A tyrosine projects from a helix of the target, a FaeA-like family protein from Enterobacteriaceae, and the heavy chain of an antibody Fv settles around it. All structures and binding outcomes here are computational predictions, not measurements.

Target: MKPGIDELMREYLENQKKHFGKTLFSTREIADAVGLTIYQVRGYLEMLQSSGVVEKVNSGRGRAGQWTLL

Starting Fv: VH: QVQLQQSGPRLVRPSQTLSLTCAISGDSISREGAIWSWIRQSPSRGLEWLGRTTYDRKFYNDYAVSVKSRITVNPDTSRNQFTLQLNSVTPEDTALYYCARSVFLDVAVSENDGHYWGQGTLVTVSS VL: QSALTQPASVSGSPGQSITISCTGTSSQVGFMNRVNWYQQHPDKAPKVLLYEVSNRDSGVSSRFSGSKSGNTASLTISGLQAEDQADYHCSSIDMNSNTVFGGGTKLTVL

Computed backbone of the complex, before any changes:
């Protein structure tokens, strides 16, 4: 886990909320925004979830992963 | 149905390169949501992950720390296969080698998406 | 090598439920939801039962279920049957994208 990536993602999410009212994000769109793969970003998002920053709001077979900013 | 067919030599001499191939049928190596891995199993170490290649607009590789200096995993889209190269082998690399496909839930996963393992290839490293 | 801890063996009688534990660190298990469970019969490749903690792989019986609490993931097999006698492994993908396996658990059905 590289330092600073979780903060970059947090800043992106907060800016989207502040400027556009957006609080629901797919793993894909977060990955695209920060220039990482969806596989890399998933790990950082799980760390943020354990810290109460985001919550995964859809899971299971046949569904793209989505996260809400808390 | 997805199948993983392994091939490669079963005896390799110390200091040589171990090369194995995993041919994929029933799905594409470029399938979003799929992860292609090499794992080995021995009585002394149990199951041990060696590395993976995943496709997200291009291929990305991850390697286990224990073998990172010696391993390469090569995807080949034209042949729909991926290979393991493990350089400078020793008798401690003797193991049953598997290739495997895993799914990743952050991508929408269809009914044909599942986990599959190859049949295994026992590789002996001996002079 | 393996960093996840599993009991070496577990036993149960037909019809009972049993649970196999898989314990790691926070960076391996506690913070992550990427634990998988595998069944391996003698001389065969492992077969995935559950992935990402609780999701059953295609064709896997609902008798197999998974959960996680803190740094411990659990596989529960209900309605134990003779064909459940096998080795069971866990794995997790940690915060650094490394996959780590447990040492395996031999299940005996009495």
């Amino acid at each position: 886990m590289k330092p600073g990536i979780d903060e970059l993602m947090r800043e992106y999410l907060e800016n989207q909320k502040k400027h556009f009212g957006k609080t629901l994000f797919s793993t894909r769109e977060i990955a695209d925004a920060v220039g990482l793969t969806i596989y890399q970003v998933r790990g950082y998002l799980e760390m943020l979830q354990s810290s109460g920053v985001v919550e995964k709001v859809n899971s299971g077979r046949g569904r793209a992963g989505q996260w809400t900013l808390l | 149905q997805v199948q993983l067919q392994q091939s490669g030599p079963r005896l390799v001499r110390p200091s040589q390169t171990l090369s194995l191939t995993c041919a994929i049928s029933g799905d594409s190596i470029s399938r979003e949501g799929a992860i292609w891995s090499w794992i080995r199993q021995s009585p002394s170490r149990g199951l041990e992950w060696l590395g993976r290649t995943t496709y997200d607009r291009k291929f990305y590789n991850d390697y286990a720390v224990s073998v990172k200096s010696r391993i390469t995993v090569n995807p080949d889209t034209s042949r729909n296969q991926f290979t393991l190269q493990l350089n400078s082998v020793t008798p401690e690399d003797t193991a049953l080698y598997y290739c495997a496909r895993s799914v990743f839930l952050d991508v929408a996963v269809s009914e044909n998406d599942g986990h599959y393992w190859g049949q295994g290839t026992l590789v002996t490293v001996s002079s | 090598q393996s960093a996840l801890t599993q009991p070496a063996s577990v036993s149960g009688s037909p019809g009972q439920s049993i649970t196999i534990s898989c314990t790691g660190t926070s960076s391996q298990v506690g913070f992550m939801n990427r634990v998988n469970w595998y069944q391996q019969h003698p001389d065969k490749a492992p077969k995935v039962l559950l992935y990402e903690v609780s999701n059953r792989d295609s064709g896997v019986s609902s008798r197999f279920s998974g959960s996680k609490s803190g740094n411990t993931a659990s596989l529960t097999i209900s309605g134990l049957q003779a064909e459940d006698q096998a080795d069971y492994h866990c794995s997790s993908i940690d915060m650094n994208s490394n996959t780590v396996f447990g040492g395996g658990t031999k299940l005996t059905v009495l």

Numbering is sequential along each chain. Binder residues are marked VH or VL, and the baseline is the best design so far.

## Step 1

How does VH p.Asp56Leu + p.Phe104Tyr + p.Leu105Gln, spanning CDR-H2 and CDR-H3, fare?

Result: It ranks far lower. Originally, VH Asp56 forms a salt bridge with target Arg28 and hydrogen-bonds to the backbone of target Ile38. VH Phe104 rests against target Ile38, Tyr39 and Arg42, and VH Leu105 against target Gly60. Leucine cannot make aspartate's polar bonds, but the variant has no reliable pose and no single mutation can be blamed.

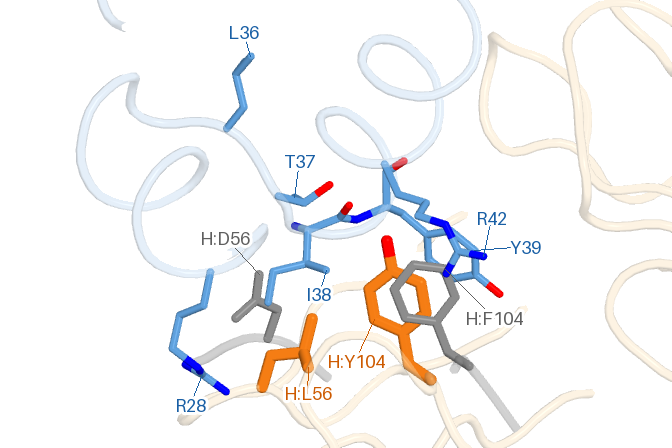
VH p.Asp56Leu + p.Phe104Tyr, old side chains gray and new orange, with target Arg28, Ile38, Tyr39 and Arg42 in blue. These views use one predicted model apiece and draw its polar contacts as dashes; a bond that most other predictions lack is treated as absent in the text.

## Step 2

What does VH p.Arg57Tyr do in CDR-H2?

Result: Computed binding goes down. The arginine pairs with target Asp32, although it also lies near the like charge of target Arg28. The variant cannot be placed with confidence, so the cause remains open.

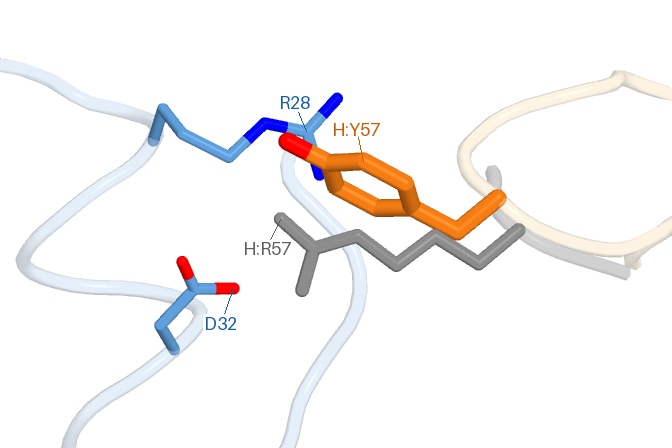
VH p.Arg57Tyr, overlaid on the earlier pose, with target Arg28 and Asp32.

## Step 3

What follows from the framework mutation VL p.Tyr51Glu?

Result: The design ranks higher and becomes the baseline. A hydrogen bond to target Arg61 becomes a salt bridge, and VL Asp57 now pairs with that arginine too. Surrounding its positive charge with carboxylates probably explains the gain. Nearby, the backbone bond to target Gly62 shifts from VH Val109 to VH Ala108.

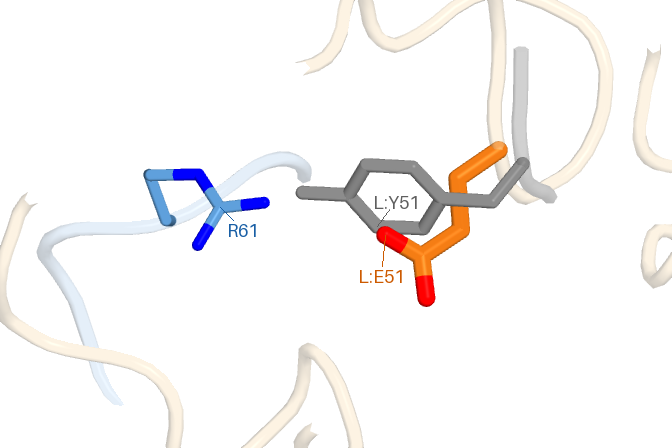
VL p.Tyr51Glu with target Arg61.

## Step 4

How does CDR-H3 respond to VH p.Ala108Pro?

Result: The variant is predicted to bind worse. The backbone hydrogen bond to target Gly62 gives way to a glancing contact, and VH Leu105 leaves target Gly60. Proline has no amide hydrogen and restricts the backbone, which may not suit the loop as it sits in this baseline.

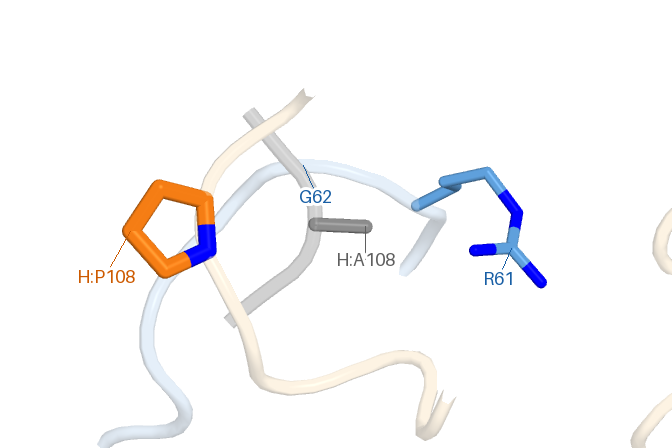
VH p.Ala108Pro with target Arg61 and Gly62.

## Step 5

What happens with VH p.Asp106Arg + VL p.Glu51Ser?

Result: The calculation strongly disfavors the pair. VH Asp106, in CDR-H3, normally forms salt bridges with target Arg42 and Lys56 and hydrogen bonds with target Thr27 and the Gly65 backbone. No dependable pose emerges, but arginine would bring positive charge into a positive patch, and serine would give up the salt bridge to target Arg61.

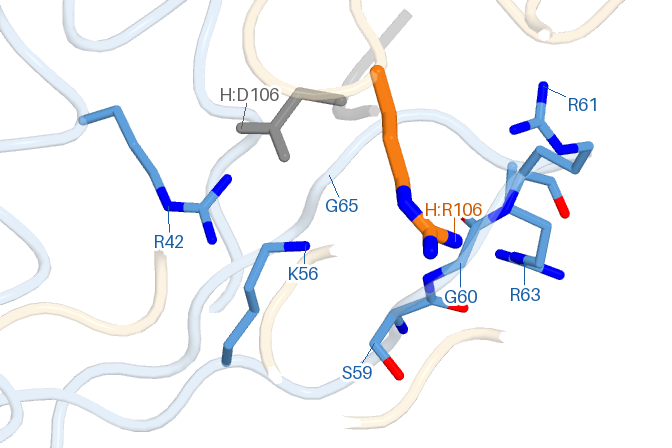
VH p.Asp106Arg, overlaid on the earlier pose, with target Arg42, Lys56 and Gly65.

## Step 6

Where does VH p.Ala34Ile + p.Thr54Tyr + p.Val109Tyr, which alters each heavy-chain CDR, rank?

Result: It ranks higher, and all three mutations are kept. Threonine lies against target Tyr39; the larger VH Tyr54 retains that contact and also reaches target Thr37, adding packing and a hydrogen bond. Elsewhere, VL Met32 gains contact with target Met47. Neither VH Ile34 nor VH Tyr109 touches the target consistently, so VH Tyr54 is a plausible contributor, though it is never tested alone.

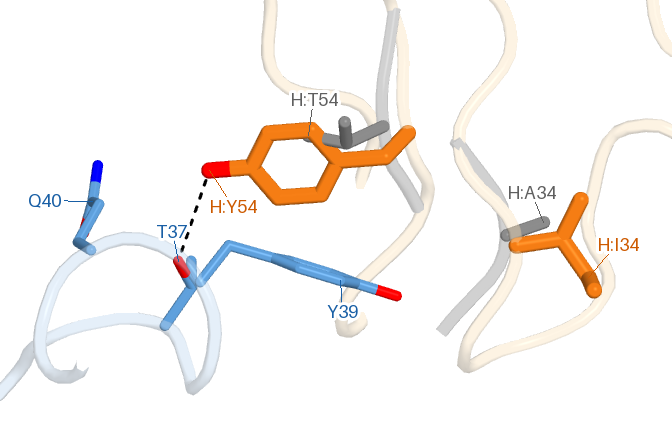
VH p.Ala34Ile + p.Thr54Tyr with target Thr37, Tyr39 and Gln40.

## Step 7

What is the effect of VH p.Tyr55Trp + VH p.Val107Ser + VL p.Ser97Leu?

Result: Computed binding goes down. VL Leu97 gives CDR-L3 new packing against target Tyr39 and Gln40, while the two VH positions make little or no contact before or after. However, CDR-L1 loses packing against target Glu46, Met47 and Ser50, which may outweigh the addition.

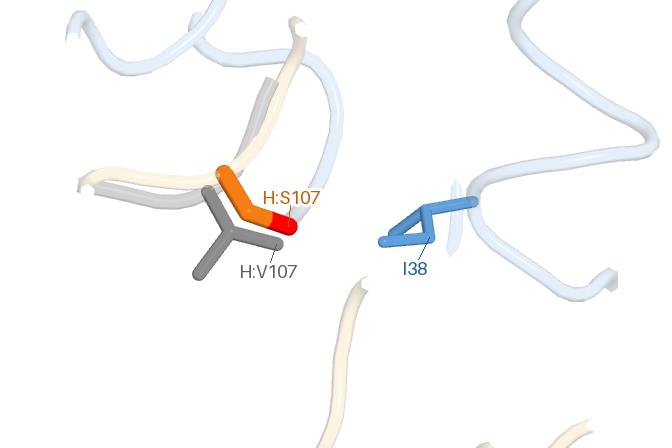
VH p.Val107Ser with target Ile38.

## Step 8

How does VH p.Glu32Arg in CDR-H1 compare?

Result: It is predicted to bind much worse. The glutamate forms a salt bridge with target Arg28, whereas arginine sets a like charge beside it. Attraction turning into repulsion is the likely reason.

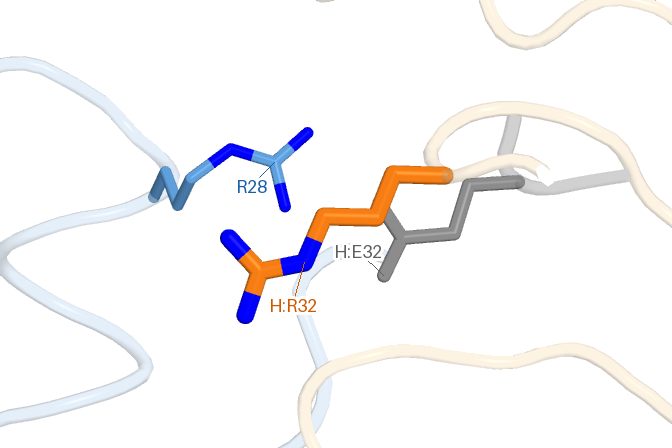
VH p.Glu32Arg with target Arg28.

## Step 9

What comes of VH p.Asp56Tyr + VL p.Asn55Gln?

Result: The pair ranks lower. The tyrosine hydrogen-bonds to target Arg28 and Asp32 and lies against target Thr37 and Ile38, but aspartate's salt bridge and bond to the backbone are gone. The new contacts seem not to compensate. The CDR-L2 mutation may also matter, though both old and new residues only graze the target around Gly60.

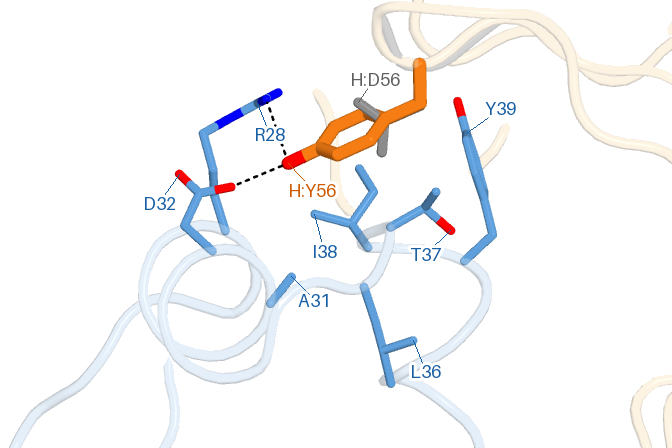
VH p.Asp56Tyr with target Arg28, Asp32, Thr37 and Ile38.

## Step 10

What does VH p.Ser102Glu do in CDR-H3?

Result: Computed binding is essentially unchanged, and the baseline stays. Neither residue makes lasting contact with the target, so the added charge apparently finds no partner.

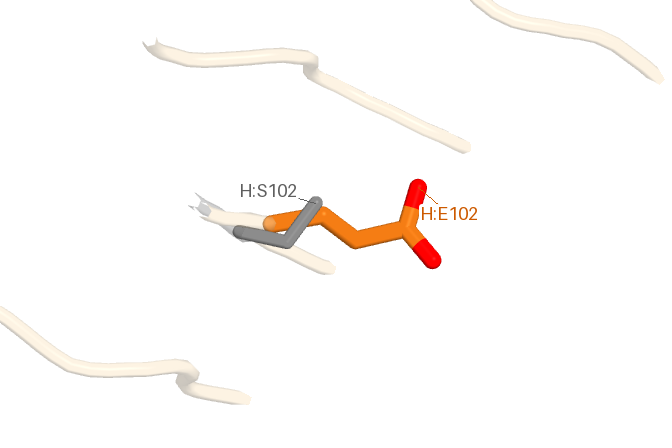
VH p.Ser102Glu, with no target residue near enough to draw.

## Step 11

How does VH p.Asp56Ile fare?

Result: It ranks far lower. The pose is too uncertain to interpret, but a branched hydrocarbon can neither pair with target Arg28 nor accept a hydrogen bond from the target backbone. This lone mutation suggests that those polar contacts matter greatly.

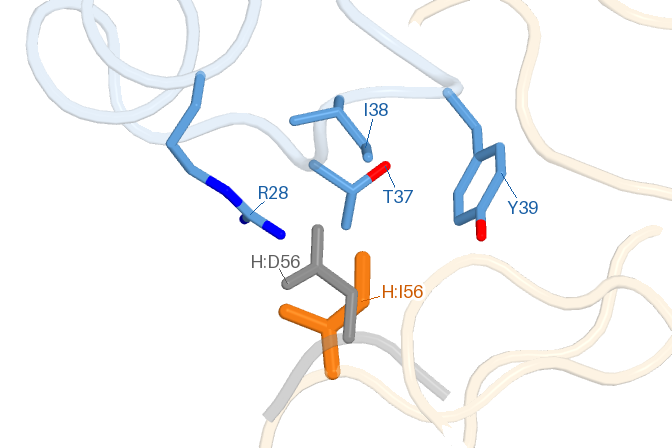
VH p.Asp56Ile, overlaid on the earlier pose, with target Arg28, Thr37 and Ile38.

## Step 12

Where does VH p.Leu105Ser + VL p.Met95Ile land?

Result: It ranks about level and is not kept. VH Leu105, now resting on target Arg61, gives way to a serine that only brushes the surface. In CDR-L3, isoleucine covers target Met1 and Met47 as methionine does. Both positions look tolerant, unless opposing effects cancel.

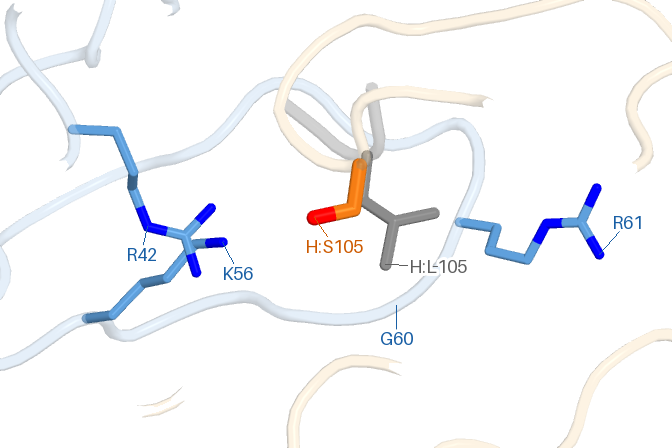
VH p.Leu105Ser with target Arg42, Lys56, Gly60 and Arg61.

## Step 13

What happens with VH p.Arg57Tyr + p.Ala108Pro?

Result: The calculation favors the pair, which joins the baseline. VH Tyr57 trades the salt bridge to target Asp32 for a hydrogen bond and removes a positive charge near target Arg28. VH Ala108 by now rests on target Ala64 instead of bonding to target Gly62, and proline preserves that packing.

Each mutation ranks lower alone, on an earlier baseline. The altered loop contacts may make proline acceptable, but the effect of the new background cannot be separated from that of the pairing.

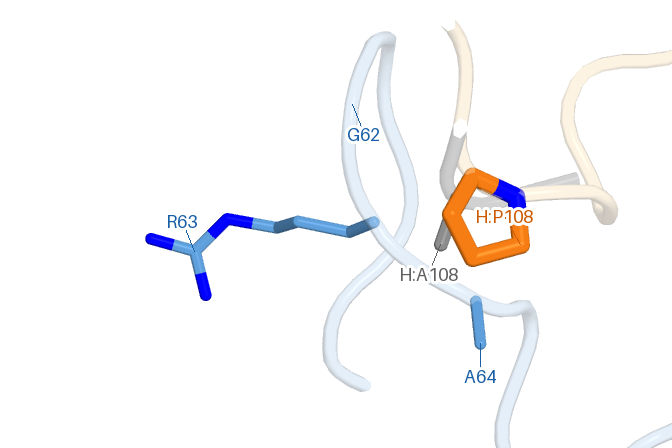
VH p.Ala108Pro with target Gly62, Arg63 and Ala64.

## Step 14

How does CDR-H2 respond to VH p.Tyr60Asp?

Result: The variant is predicted to bind worse. The ring leans on target Thr37, which the short aspartate scarcely reaches. VH Tyr54 also loses its hydrogen bond to that threonine, and VH Arg52 its packing against target Tyr39, suggesting that the ring supports its neighbors.

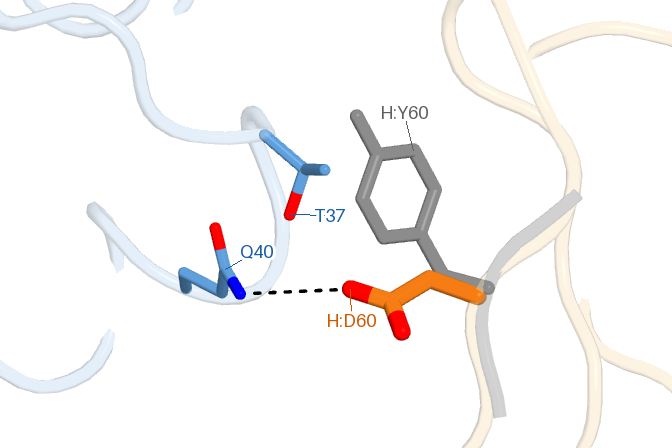
VH p.Tyr60Asp with target Thr37 and Gln40.

## Step 15

What follows from VH p.Asp56Glu + VH p.Val103Tyr + VL p.Glu52Lys?

Result: Computed binding goes down sharply. In the baseline, VL Glu52 of CDR-L2 pairs with target Arg42 and Lys56, which would probably repel lysine. VH Glu56 keeps its charge but may be too long, and VH Tyr103 adds bulk at a position without stable target contact. With no trustworthy pose, these possibilities remain unresolved.

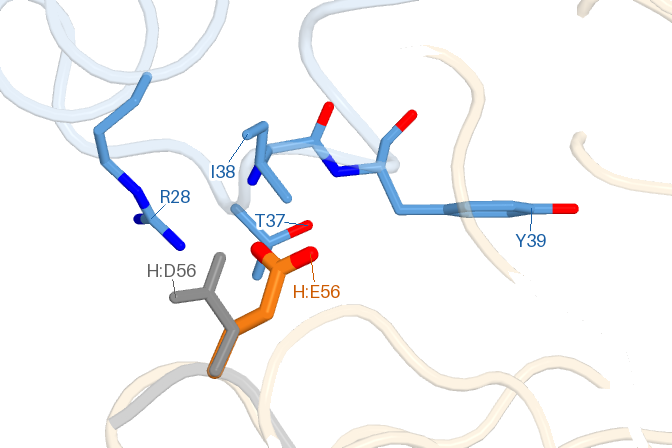
VH p.Asp56Glu, overlaid on the earlier pose, with target Arg28, Thr37 and Ile38.

## Step 16

How does VH p.Tyr57His + VH p.Tyr109Trp + VL p.Asn33His compare?

Result: It is strongly disfavored by the calculation. VH His57 loses the hydrogen bond to target Asp32, while VH Trp109 covers target Arg61 and Gly62 as the baseline tyrosine now does. VL His33 still bonds to target Glu46, but no longer through its backbone. Its CDR-L1 neighbors lose packing against target Glu46, Met47 and Ser50. Together, these losses may outweigh a new salt bridge from VL Arg34 to target Glu46.

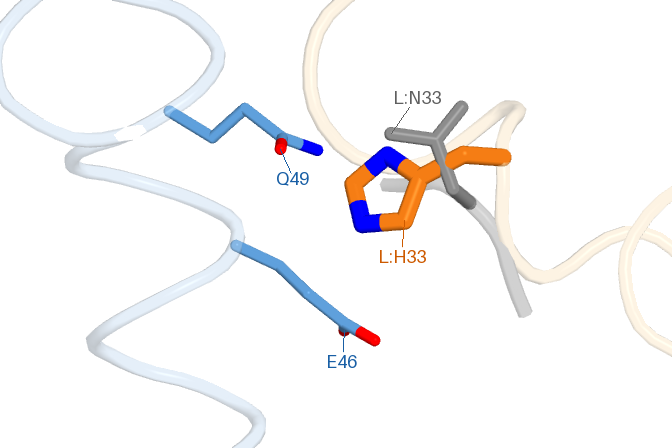
VL p.Asn33His with target Glu46 and Gln49.

## Step 17

What is the effect of VH p.Phe104Tyr + p.Asp106Asn?

Result: The design ranks far lower. Asparagine lacks the charge that pairs with target Arg42 and Lys56, and tyrosine adds a hydroxyl where phenylalanine meets target Ile38, Tyr39 and Arg42. Either could be costly, and the variant's placement is too uncertain to tell.

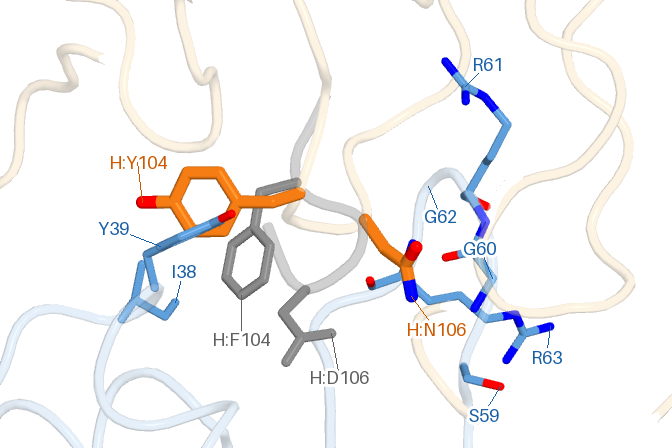
VH p.Phe104Tyr + p.Asp106Asn, overlaid on the earlier pose, with target Ile38, Tyr39 and Arg61.

## What the target wants

The best design comes from step 13 and ranks far higher than the start, with a moderately confident predicted interface. It carries VH p.Ala34Ile + p.Thr54Tyr + p.Arg57Tyr + p.Ala108Pro + p.Val109Tyr and VL p.Tyr51Glu.

Final Fv: VH: QVQLQQSGPRLVRPSQTLSLTCAISGDSISREGIIWSWIRQSPSRGLEWLGRTYYDYKFYNDYAVSVKSRITVNPDTSRNQFTLQLNSVTPEDTALYYCARSVFLDVPYSENDGHYWGQGTLVTVSS VL: QSALTQPASVSGSPGQSITISCTGTSSQVGFMNRVNWYQQHPDKAPKVLLEEVSNRDSGVSSRFSGSKSGNTASLTISGLQAEDQADYHCSSIDMNSNTVFGGGTKLTVL

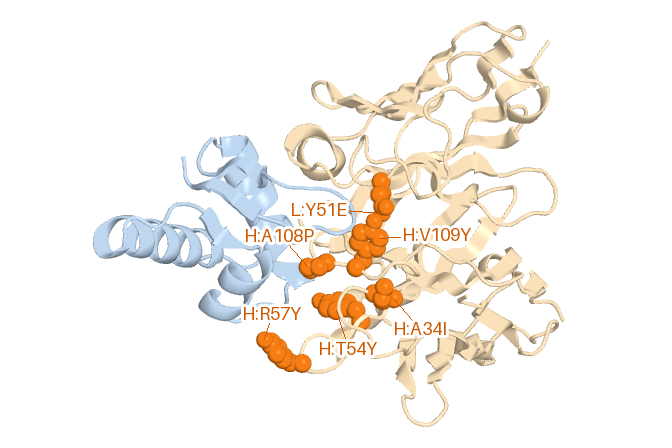
The final complex, target pale blue and binder pale orange, with side chains that differ from the start as orange spheres.

The predictions favor acidic side chains facing the target's positive charges: VH Glu32 and Asp56 at target Arg28, VH Asp106 and VL Glu52 at target Arg42 and Lys56, and VL Glu51 and Asp57 at target Arg61. They also favor aromatic rings at VH 54, 60 and 104 around target Thr37 to Tyr39, and designs that keep the hydrophobic VL Phe31 and Met32 against the helix bearing target Met47. VH Tyr57 and Pro108 are favored together in the later background, so a rejected mutation can merit retesting.

The calculation argues against reversing or removing the paired negative charges, replacing VH Asp56, or shrinking VH Tyr60 to aspartate. An extra acid with no target partner brings no predicted gain.